# Design review of an antibody Fv against a BrnT family toxin

The surface that this antibody Fv covered on its target, a bacterial BrnT family toxin, ran from the end of a helix through a loop and into a strand. It also took in the target's N-terminus and part of another strand. The patch was largely hydrophobic, with a few polar side chains and exposed backbone groups. All structures and binding outcomes described here were computed, and none came from an assay.

Target sequence: MDFEWDIDKNRKNKKRHGVDFEFASKVFIDPNLLSRIDDRVDYGETREIALAMYLGVILSVVYTWRGDRIRIISARKATKYEQRRYYEGIFG

Starting design: VH: QVQLVQSGAEVKKPGASVKVSCKASGYTFTNYQMHWVRQAPGQGLEWVGWINPRYGIKFYAQKFRGRVTMTRDTSISTAYMELSRLRSDDTAVYYCARLLLVKPSNGYALDPWGRGTLVTVSS VL: QAVLTQPPSVSGAPGQRVTISCTGSSSNIGGGSSVHWYQQLPGTAPKLLIYENNKRPSGVPDRFSGSKSGTSASLAITGLQAEDEADYYCQSLDFDSSSVVFGGGTQLTVL

Predicted complex (target, then binder):
Amino acid sequence: MDFEWDIDKNRKNKKRHGVDFEFASKVFIDPNLLSRIDDRVDYGETREIALAMYLGVILSVVYTWRGDRIRIISARKATKYEQRRYYEGIFG
Amino acid sequence: QVQLVQSGAEVKKPGASVKVSCKASGYTFTNYQMHWVRQAPGQGLEWVGWINPRYGIKFYAQKFRGRVTMTRDTSISTAYMELSRLRSDDTAVYYCARLLLVKPSNGYALDPWGRGTLVTVSS
Amino acid sequence: QAVLTQPPSVSGAPGQRVTISCTGSSSNIGGGSSVHWYQQLPGTAPKLLIYENNKRPSGVPDRFSGSKSGTSASLAITGLQAEDEADYYCQSLDFDSSSVVFGGGTQLTVL
Repeated sequence: MDFEWDIDKNRKNKKRHGVDFEFASKVFIDPNLLSRIDDRVDYGETREIALAMYLGVILSVVYTWRGDRIRIISARKATKYEQRRYYEGIFG
Repeated sequence: QVQLVQSGAEVKKPGASVKVSCKASGYTFTNYQMHWVRQAPGQGLEWVGWINPRYGIKFYAQKFRGRVTMTRDTSISTAYMELSRLRSDDTAVYYCARLLLVKPSNGYALDPWGRGTLVTVSS
Repeated sequence: QAVLTQPPSVSGAPGQRVTISCTGSSSNIGGGSSVHWYQQLPGTAPKLLIYENNKRPSGVPDRFSGSKSGTSASLAITGLQAEDEADYYCQSLDFDSSSVVFGGGTQLTVL
């Protein structure tokens, strides 16, 4: 799986959320990953939200498809509610 | 009863492509990653990659990136692996194998396996 | 390419105990990956034998057992039987490549 991101957005995301996008990309190897379409706003592209774990940390990662690559848009630690949904295998 | 039924043997020339199918039954296809593993004659097991059938997320071993494509059709519970620009050293039995899902995740174990599809690449 | 190292062959007489080693590194077994084992009888697909280091799927007899320590894992077979003659593969996750990796396989011969 190949990943891409905007370097400035990665820096801002690390500052704001304590998560860099390279770390966030690792959650996509989680076999228990949950994903849903982010349809809260029309972004002019289809965005999705992954809820997944890497090294014991559950992240919420906003991404979009660019062909076979995943473009990471933002990432943060999952909320308590989202962690519960992850363990339940429900996201939607 | 969980079963993985693979397509039949194929004979291909160098430079061609092959697409192997794996039809799943006896479980909810979209809940489990499908893995592909190959075995050249007299050799060991070599992991090719996996696909998450629900979301279309894919991960390929580095050796195969640029030549392998994994797809699925959830309406018929079938996963596919296509390998392009075939060479003689791609001759192998290609297995599909389902991820054994265990939460919280360490579920990289593979159970069950299909019977394999022999792909022979020769001039 | 074998990331995990196994002996190429082992042998034992019926009724004896044999062990098969699987040596990895800090990027896989030593980094905390579980180890899984597969049995491949001649002409057949691999079958899951041991998962999560030491757990047996339904239908696998308790004379098969597994363990993990440090960067290595071991499969033990007690009460060796003729039908145990097969190839055995260990498998883990490699964290550096984010890939599933296998051992090179061990051919078990029952004398």

Residues are numbered sequentially along each chain, not by an antibody numbering scheme.

In the starting model, heavy-chain CDR-H2 supplied much of the interface. Its Y55 lay against target L33, L34 and S35 and hydrogen-bonded to the S35 backbone, its I57 met target F28, L33 and W65, and its F59 covered target M1 and I29. Heavy-chain W50 and light-chain S98 also rested on target I29, while heavy-chain Q33, L99 and Y108 gathered around target P31. Heavy-chain K103 touched target N32, and heavy-chain framework residue R65 formed a salt bridge with target D2.

Each mutant was made from, and compared with, the working design, meaning the best design up to that point.

## Light-chain F95L

Light-chain F95, in CDR-L3, only grazed K26 on the target helix. Replacing it with leucine seemed to enhance predicted affinity, and the mutation was carried forward.

The leucine brushed target K26 and Y54. Such faint contacts did not explain the gain, although a smaller, nonaromatic side chain may have been easier to accommodate beside the helix.

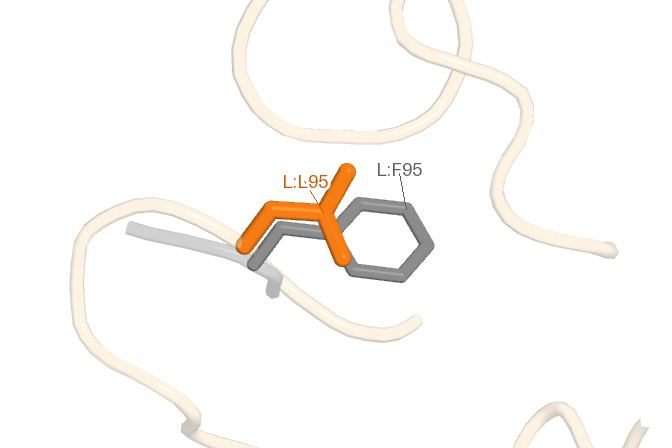
Close-up of light-chain F95L, with the old side chain gray and the new one orange; target residues, blue in these close-ups, are too distant to appear here. Throughout, dashed lines are the polar contacts of just the one model drawn; the discussion ignores those that don't recur across predictions.

## Heavy-chain N106L

Heavy-chain N106, in CDR-H3, had no consistent contact with the target. In the N106L mutant, the binder's modelled hold on the target was stronger, and this became the working design.

The leucine settled against target I29 and Y54, spanning a helix residue and a strand residue. The likely benefit was the burial of nonpolar surface that the polar asparagine had left unused.

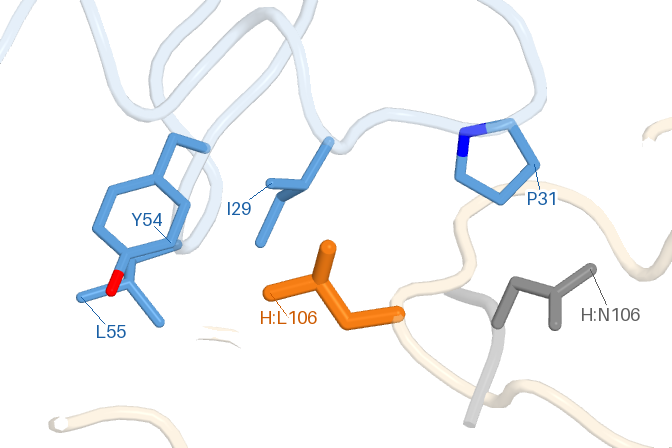
Heavy-chain N106L, shown with target I29, P31, Y54 and L55.

## Heavy-chain G107S

The next CDR-H3 residue, heavy-chain G107, also lacked a steady partner on the target. Swapped into the working design, G107S boosted computed binding and was kept.

The serine made only glancing contact with target P31, which seemed too little to account for the result. Serine allows fewer backbone conformations than glycine, so it may have steadied the loop next to heavy-chain L106.

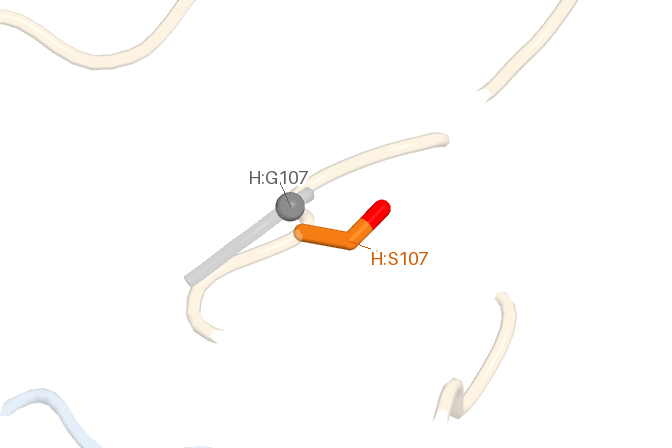
Heavy-chain G107S, with no target residue near enough to be drawn.

## Heavy-chain L106D

Heavy-chain L106, which rested on target I29 and Y54, was changed to aspartate. Compared with the working design, L106D was predicted to reduce affinity sharply, and leucine stayed.

The aspartate kept no stable contact with the target. A short, charged side chain is costly to remove from water, and this nonpolar patch probably offered little in return.

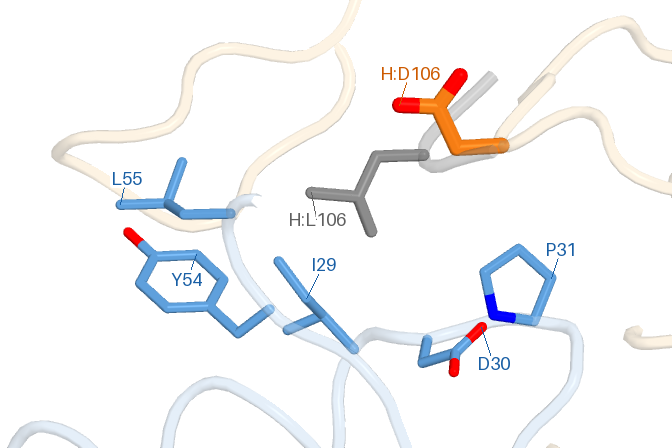
Heavy-chain L106D, shown with target I29, D30, P31, Y54 and L55.

## Heavy-chain G56V

Heavy-chain G56 sat between Y55 and I57 in CDR-H2 and just reached target W65. Relative to the working design, G56V was likely neutral for predicted binding, and it was not adopted.

The valine skimmed target M1 and W65 without packing firmly on either. There appeared to be room for a side chain here, but little for it to bury.

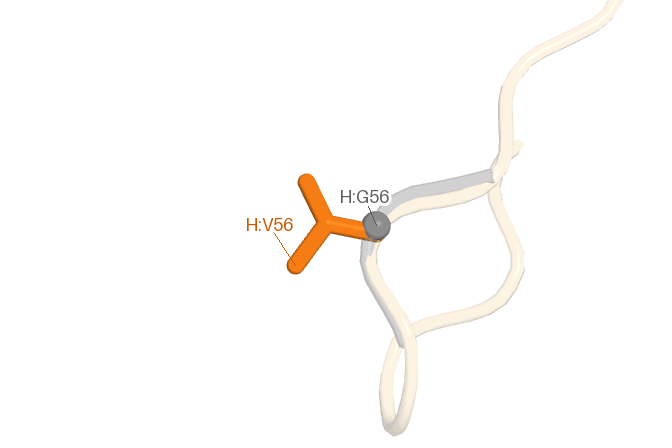
Heavy-chain G56V, with no target residue within drawing range.

## Heavy-chain F59V

In the working design, heavy-chain F59 of CDR-H2 nestled among target M1, F3, F28 and I29. With F59V, the binder was expected to bind less tightly, so phenylalanine was retained.

The valine kept only a light touch on target M1. Elsewhere, heavy-chain K58 lost its backbone hydrogen bond with target M1, and heavy-chain L101 came away from target P31. The aromatic ring probably filled a space between the target's N-terminus and helix that valine could not span, and it may have helped seat other parts of the interface.

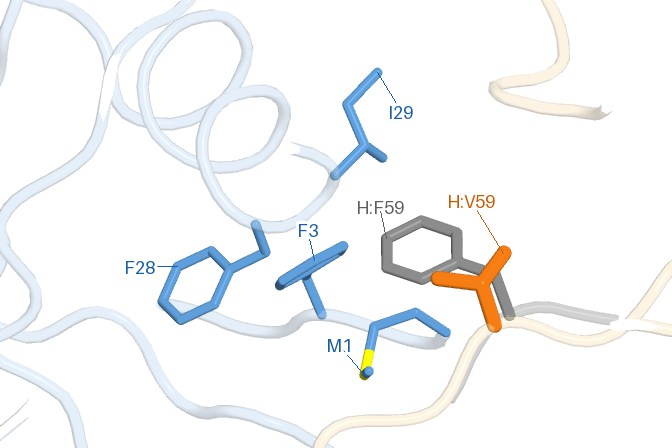
Heavy-chain F59V, shown with target M1, F3, F28 and I29.

## Light-chain L95F

By this stage, the backbone of light-chain L95 formed a hydrogen bond to target K26. L95F restored the starting residue in the presence of the CDR-H3 mutations. It seemed to diminish predicted affinity, and leucine remained.

The phenylalanine lay against target Y54 and L55, but the hydrogen bond was absent. Fitting the ring may have drawn CDR-L3 out of a better position. Leucine was thus preferred in both backgrounds, even where phenylalanine offered more side-chain packing.

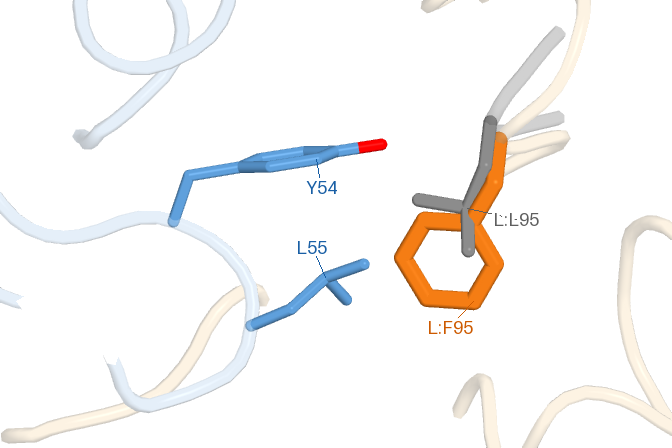
Light-chain L95F, shown with target Y54 and L55.

## Light-chain D96Q

Light-chain D96, in CDR-L3, made marginal contact with target K26. In the D96Q mutant, the binder's computed hold on the target was essentially unchanged, and the working design kept aspartate.

The glutamine had no lasting contact with the target. Since removing the negative charge had no clear cost, any attraction between the aspartate and target K26 probably contributed little.

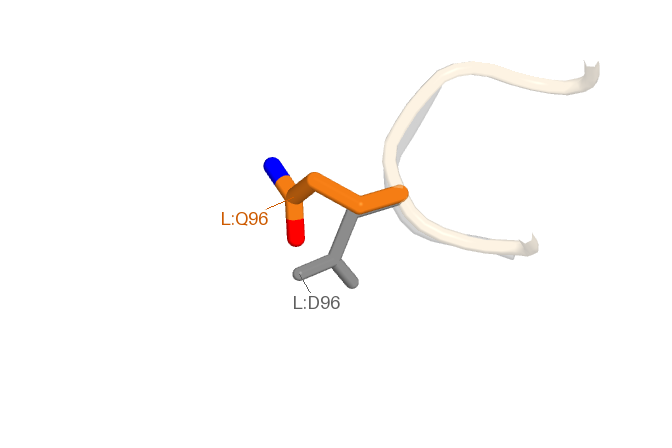
Light-chain D96Q, with no target residue close enough to show.

## Heavy-chain R54K

Heavy-chain R54 belonged to CDR-H2 but did not steadily engage the target. Introduced into the working design, R54K did not appreciably alter predicted binding, and it was not carried forward.

The lysine found no regular partner either. The result was consistent with exchanging one positive side chain for another outside the contact surface.

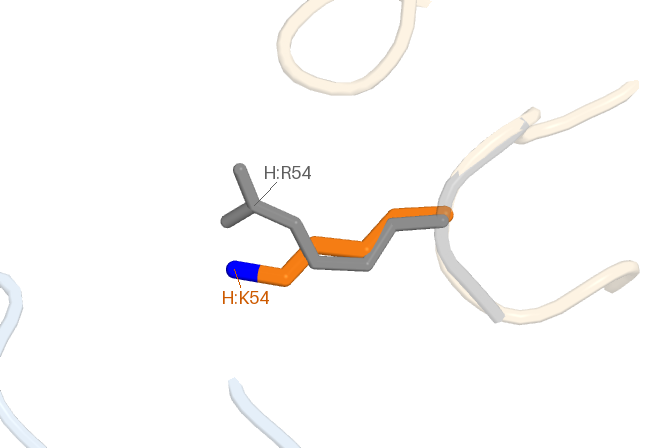
Heavy-chain R54K, with no target residue near enough to appear.

## Light-chain S98D

Light-chain S98, in CDR-L3, leaned on target I29. Compared with the working design, S98D was predicted to preserve affinity, and serine was left in place.

The aspartate still met target I29, and it added both packing and a salt bridge with target K26. The cost of partly desolvating the charges may have cancelled their attraction, as often happens with salt bridges near solvent.

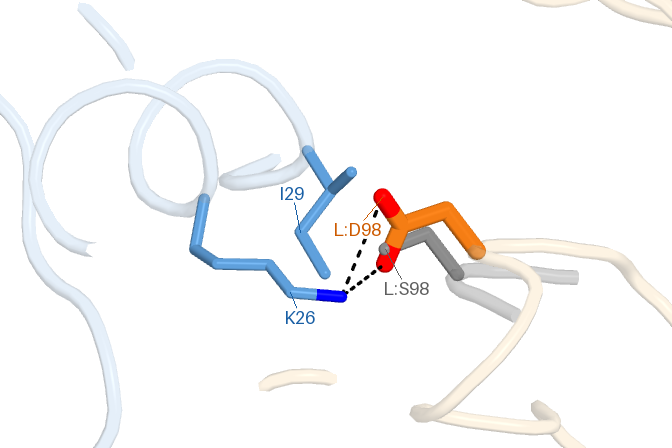
Light-chain S98D, shown with target K26 and I29.

## Heavy-chain L106R

Heavy-chain L106, the CDR-H3 contact with target I29 and Y54, was next replaced with arginine. By prediction, L106R was likely to be highly detrimental to binding relative to the working design, and it was set aside.

The arginine lay against target P31 and gave up both of the leucine's partners. Large predicted losses with either charge suggested that this position depended on a nonpolar side chain of suitable shape.

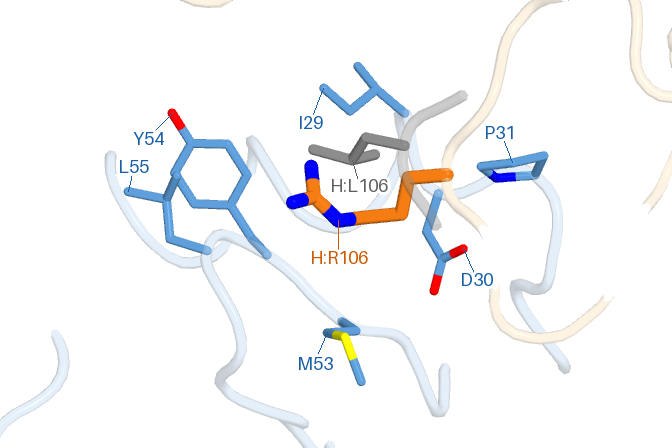
Heavy-chain L106R, shown with target I29, D30, P31, M53, Y54 and L55.

## Heavy-chain P104V

Heavy-chain P104, in CDR-H3, sat against target M53 on a strand and target Y87 on a helix. With P104V, the binder was expected to bind less tightly, and proline was kept.

The valine had no persistent target contact. Packing was also lost between heavy-chain I57 and target M1, heavy-chain L101 and target P31, and heavy-chain K103 and target N32. A new hydrogen bond from light-chain S98 to target K26 did not make up the difference. These scattered changes suggested that proline's rigid ring shaped CDR-H3 and thereby influenced how the whole Fv sat.

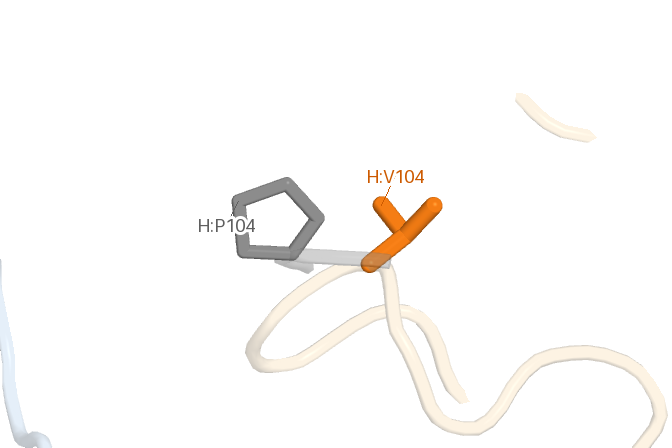
Heavy-chain P104V, with the previous binder overlaid on the new pose and no target residue close enough to be drawn.

## Heavy-chain G56F

Heavy-chain G56, in faint contact with target W65, was this time changed to phenylalanine. G56F seemed to leave predicted affinity intact, and glycine stayed.

Like valine, the ring merely brushed target M1 and W65. Neither a branched nor an aromatic side chain made a clear difference, so the position probably faced mostly toward solvent.

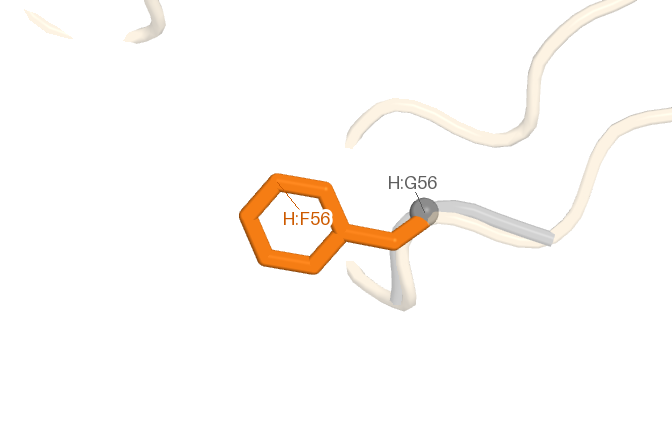
Heavy-chain G56F, with no target residue in drawing range.

## Light-chain L93E

Light-chain L93, in CDR-L3, touched target I29 only lightly. In the L93E mutant, the binder's modelled hold on the target was much weaker, and the mutation was dropped.

The glutamate made no steady contact with the target, and heavy-chain L106 lost its packing on target Y54. Light-chain L93 may therefore have supported CDR-H3 from the side, with a charge in its place disturbing that nonpolar arrangement. Its slight direct contact was a poor guide to its importance.

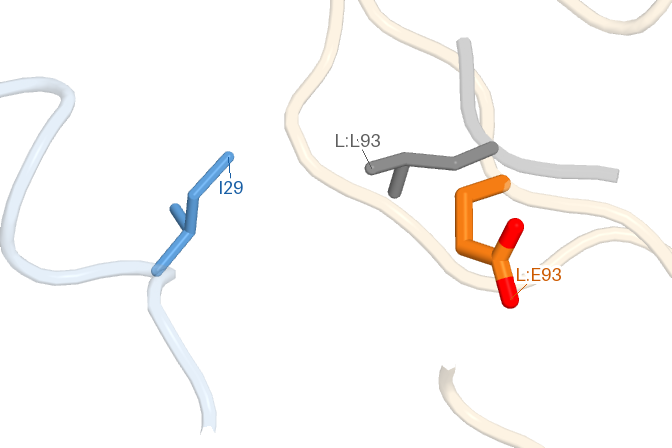
Light-chain L93E, shown with target I29.

## Heavy-chain K58P

Heavy-chain K58, in CDR-H2, shared a backbone-to-backbone hydrogen bond with target M1. Swapped into the working design, K58P severely impaired predicted binding, and lysine was retained.

The mutant could not be placed reliably on the target, so its contacts could not be interpreted. Proline lacks an amide hydrogen and restricts backbone geometry. It may have prevented the pairing with target M1 or displaced the flanking heavy-chain I57 and F59.

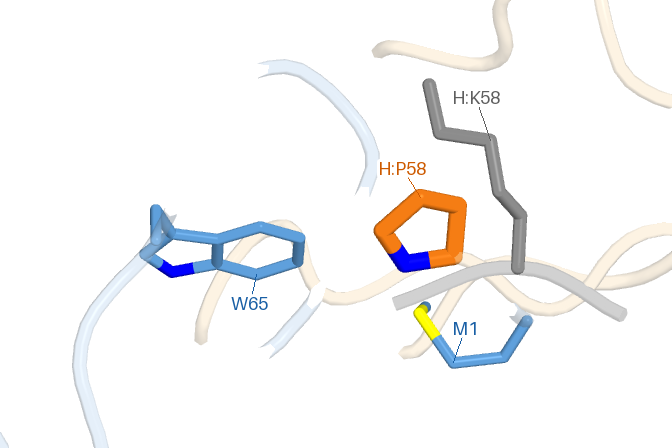
Heavy-chain K58P, shown with target M1 and W65.

## Light-chain F95L + heavy-chain N106L + heavy-chain G107S

The best design overall combined light-chain F95L with heavy-chain N106L+G107S. It was predicted to bind far better than the starting design, and its interface was modelled with confidence.

Final design: VH: QVQLVQSGAEVKKPGASVKVSCKASGYTFTNYQMHWVRQAPGQGLEWVGWINPRYGIKFYAQKFRGRVTMTRDTSISTAYMELSRLRSDDTAVYYCARLLLVKPSLSYALDPWGRGTLVTVSS VL: QAVLTQPPSVSGAPGQRVTISCTGSSSNIGGGSSVHWYQQLPGTAPKLLIYENNKRPSGVPDRFSGSKSGTSASLAITGLQAEDEADYYCQSLDLDSSSVVFGGGTQLTVL

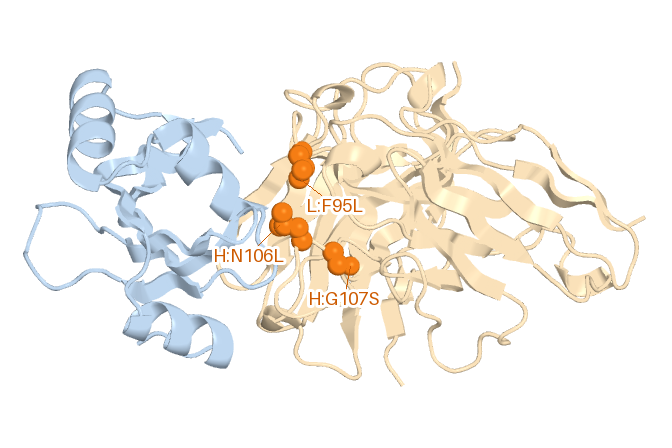
The whole final complex, with the target pale blue, the binder pale orange and the side chains of light-chain F95L and heavy-chain N106L+G107S as orange spheres.

## What the predictions favored

The predictions favored nonpolar coverage of the target around I29 and P31, extending to its N-terminus and to Y54. This called for leucine at heavy-chain 106, against target I29 and Y54, and a large aromatic residue at heavy-chain 59, against target M1, F3, F28 and I29. Heavy-chain Q33, W50, Y55, I57, R65, L99, L101, K103 and Y108 also carried the final interface, with Y108 hydrogen-bonding to the backbone of target I29, but their side-chain preferences were not tested.

Loop shape appeared to matter too. The models preferred proline at heavy-chain 104, serine over glycine at heavy-chain 107, leucine at light-chain 93 and 95, and a backbone at heavy-chain 58 able to pair with target M1. Heavy-chain 54 and 56 and light-chain 96 and 98 tolerated the mutations tried without clear gain, even when a salt bridge formed.

The changes most important to avoid, by these predictions, were either charge at heavy-chain 106, an acidic residue at light-chain 93 and proline at heavy-chain 58. Valine at heavy-chain 59 or 104 and phenylalanine at light-chain 95 carried smaller but clear predicted costs.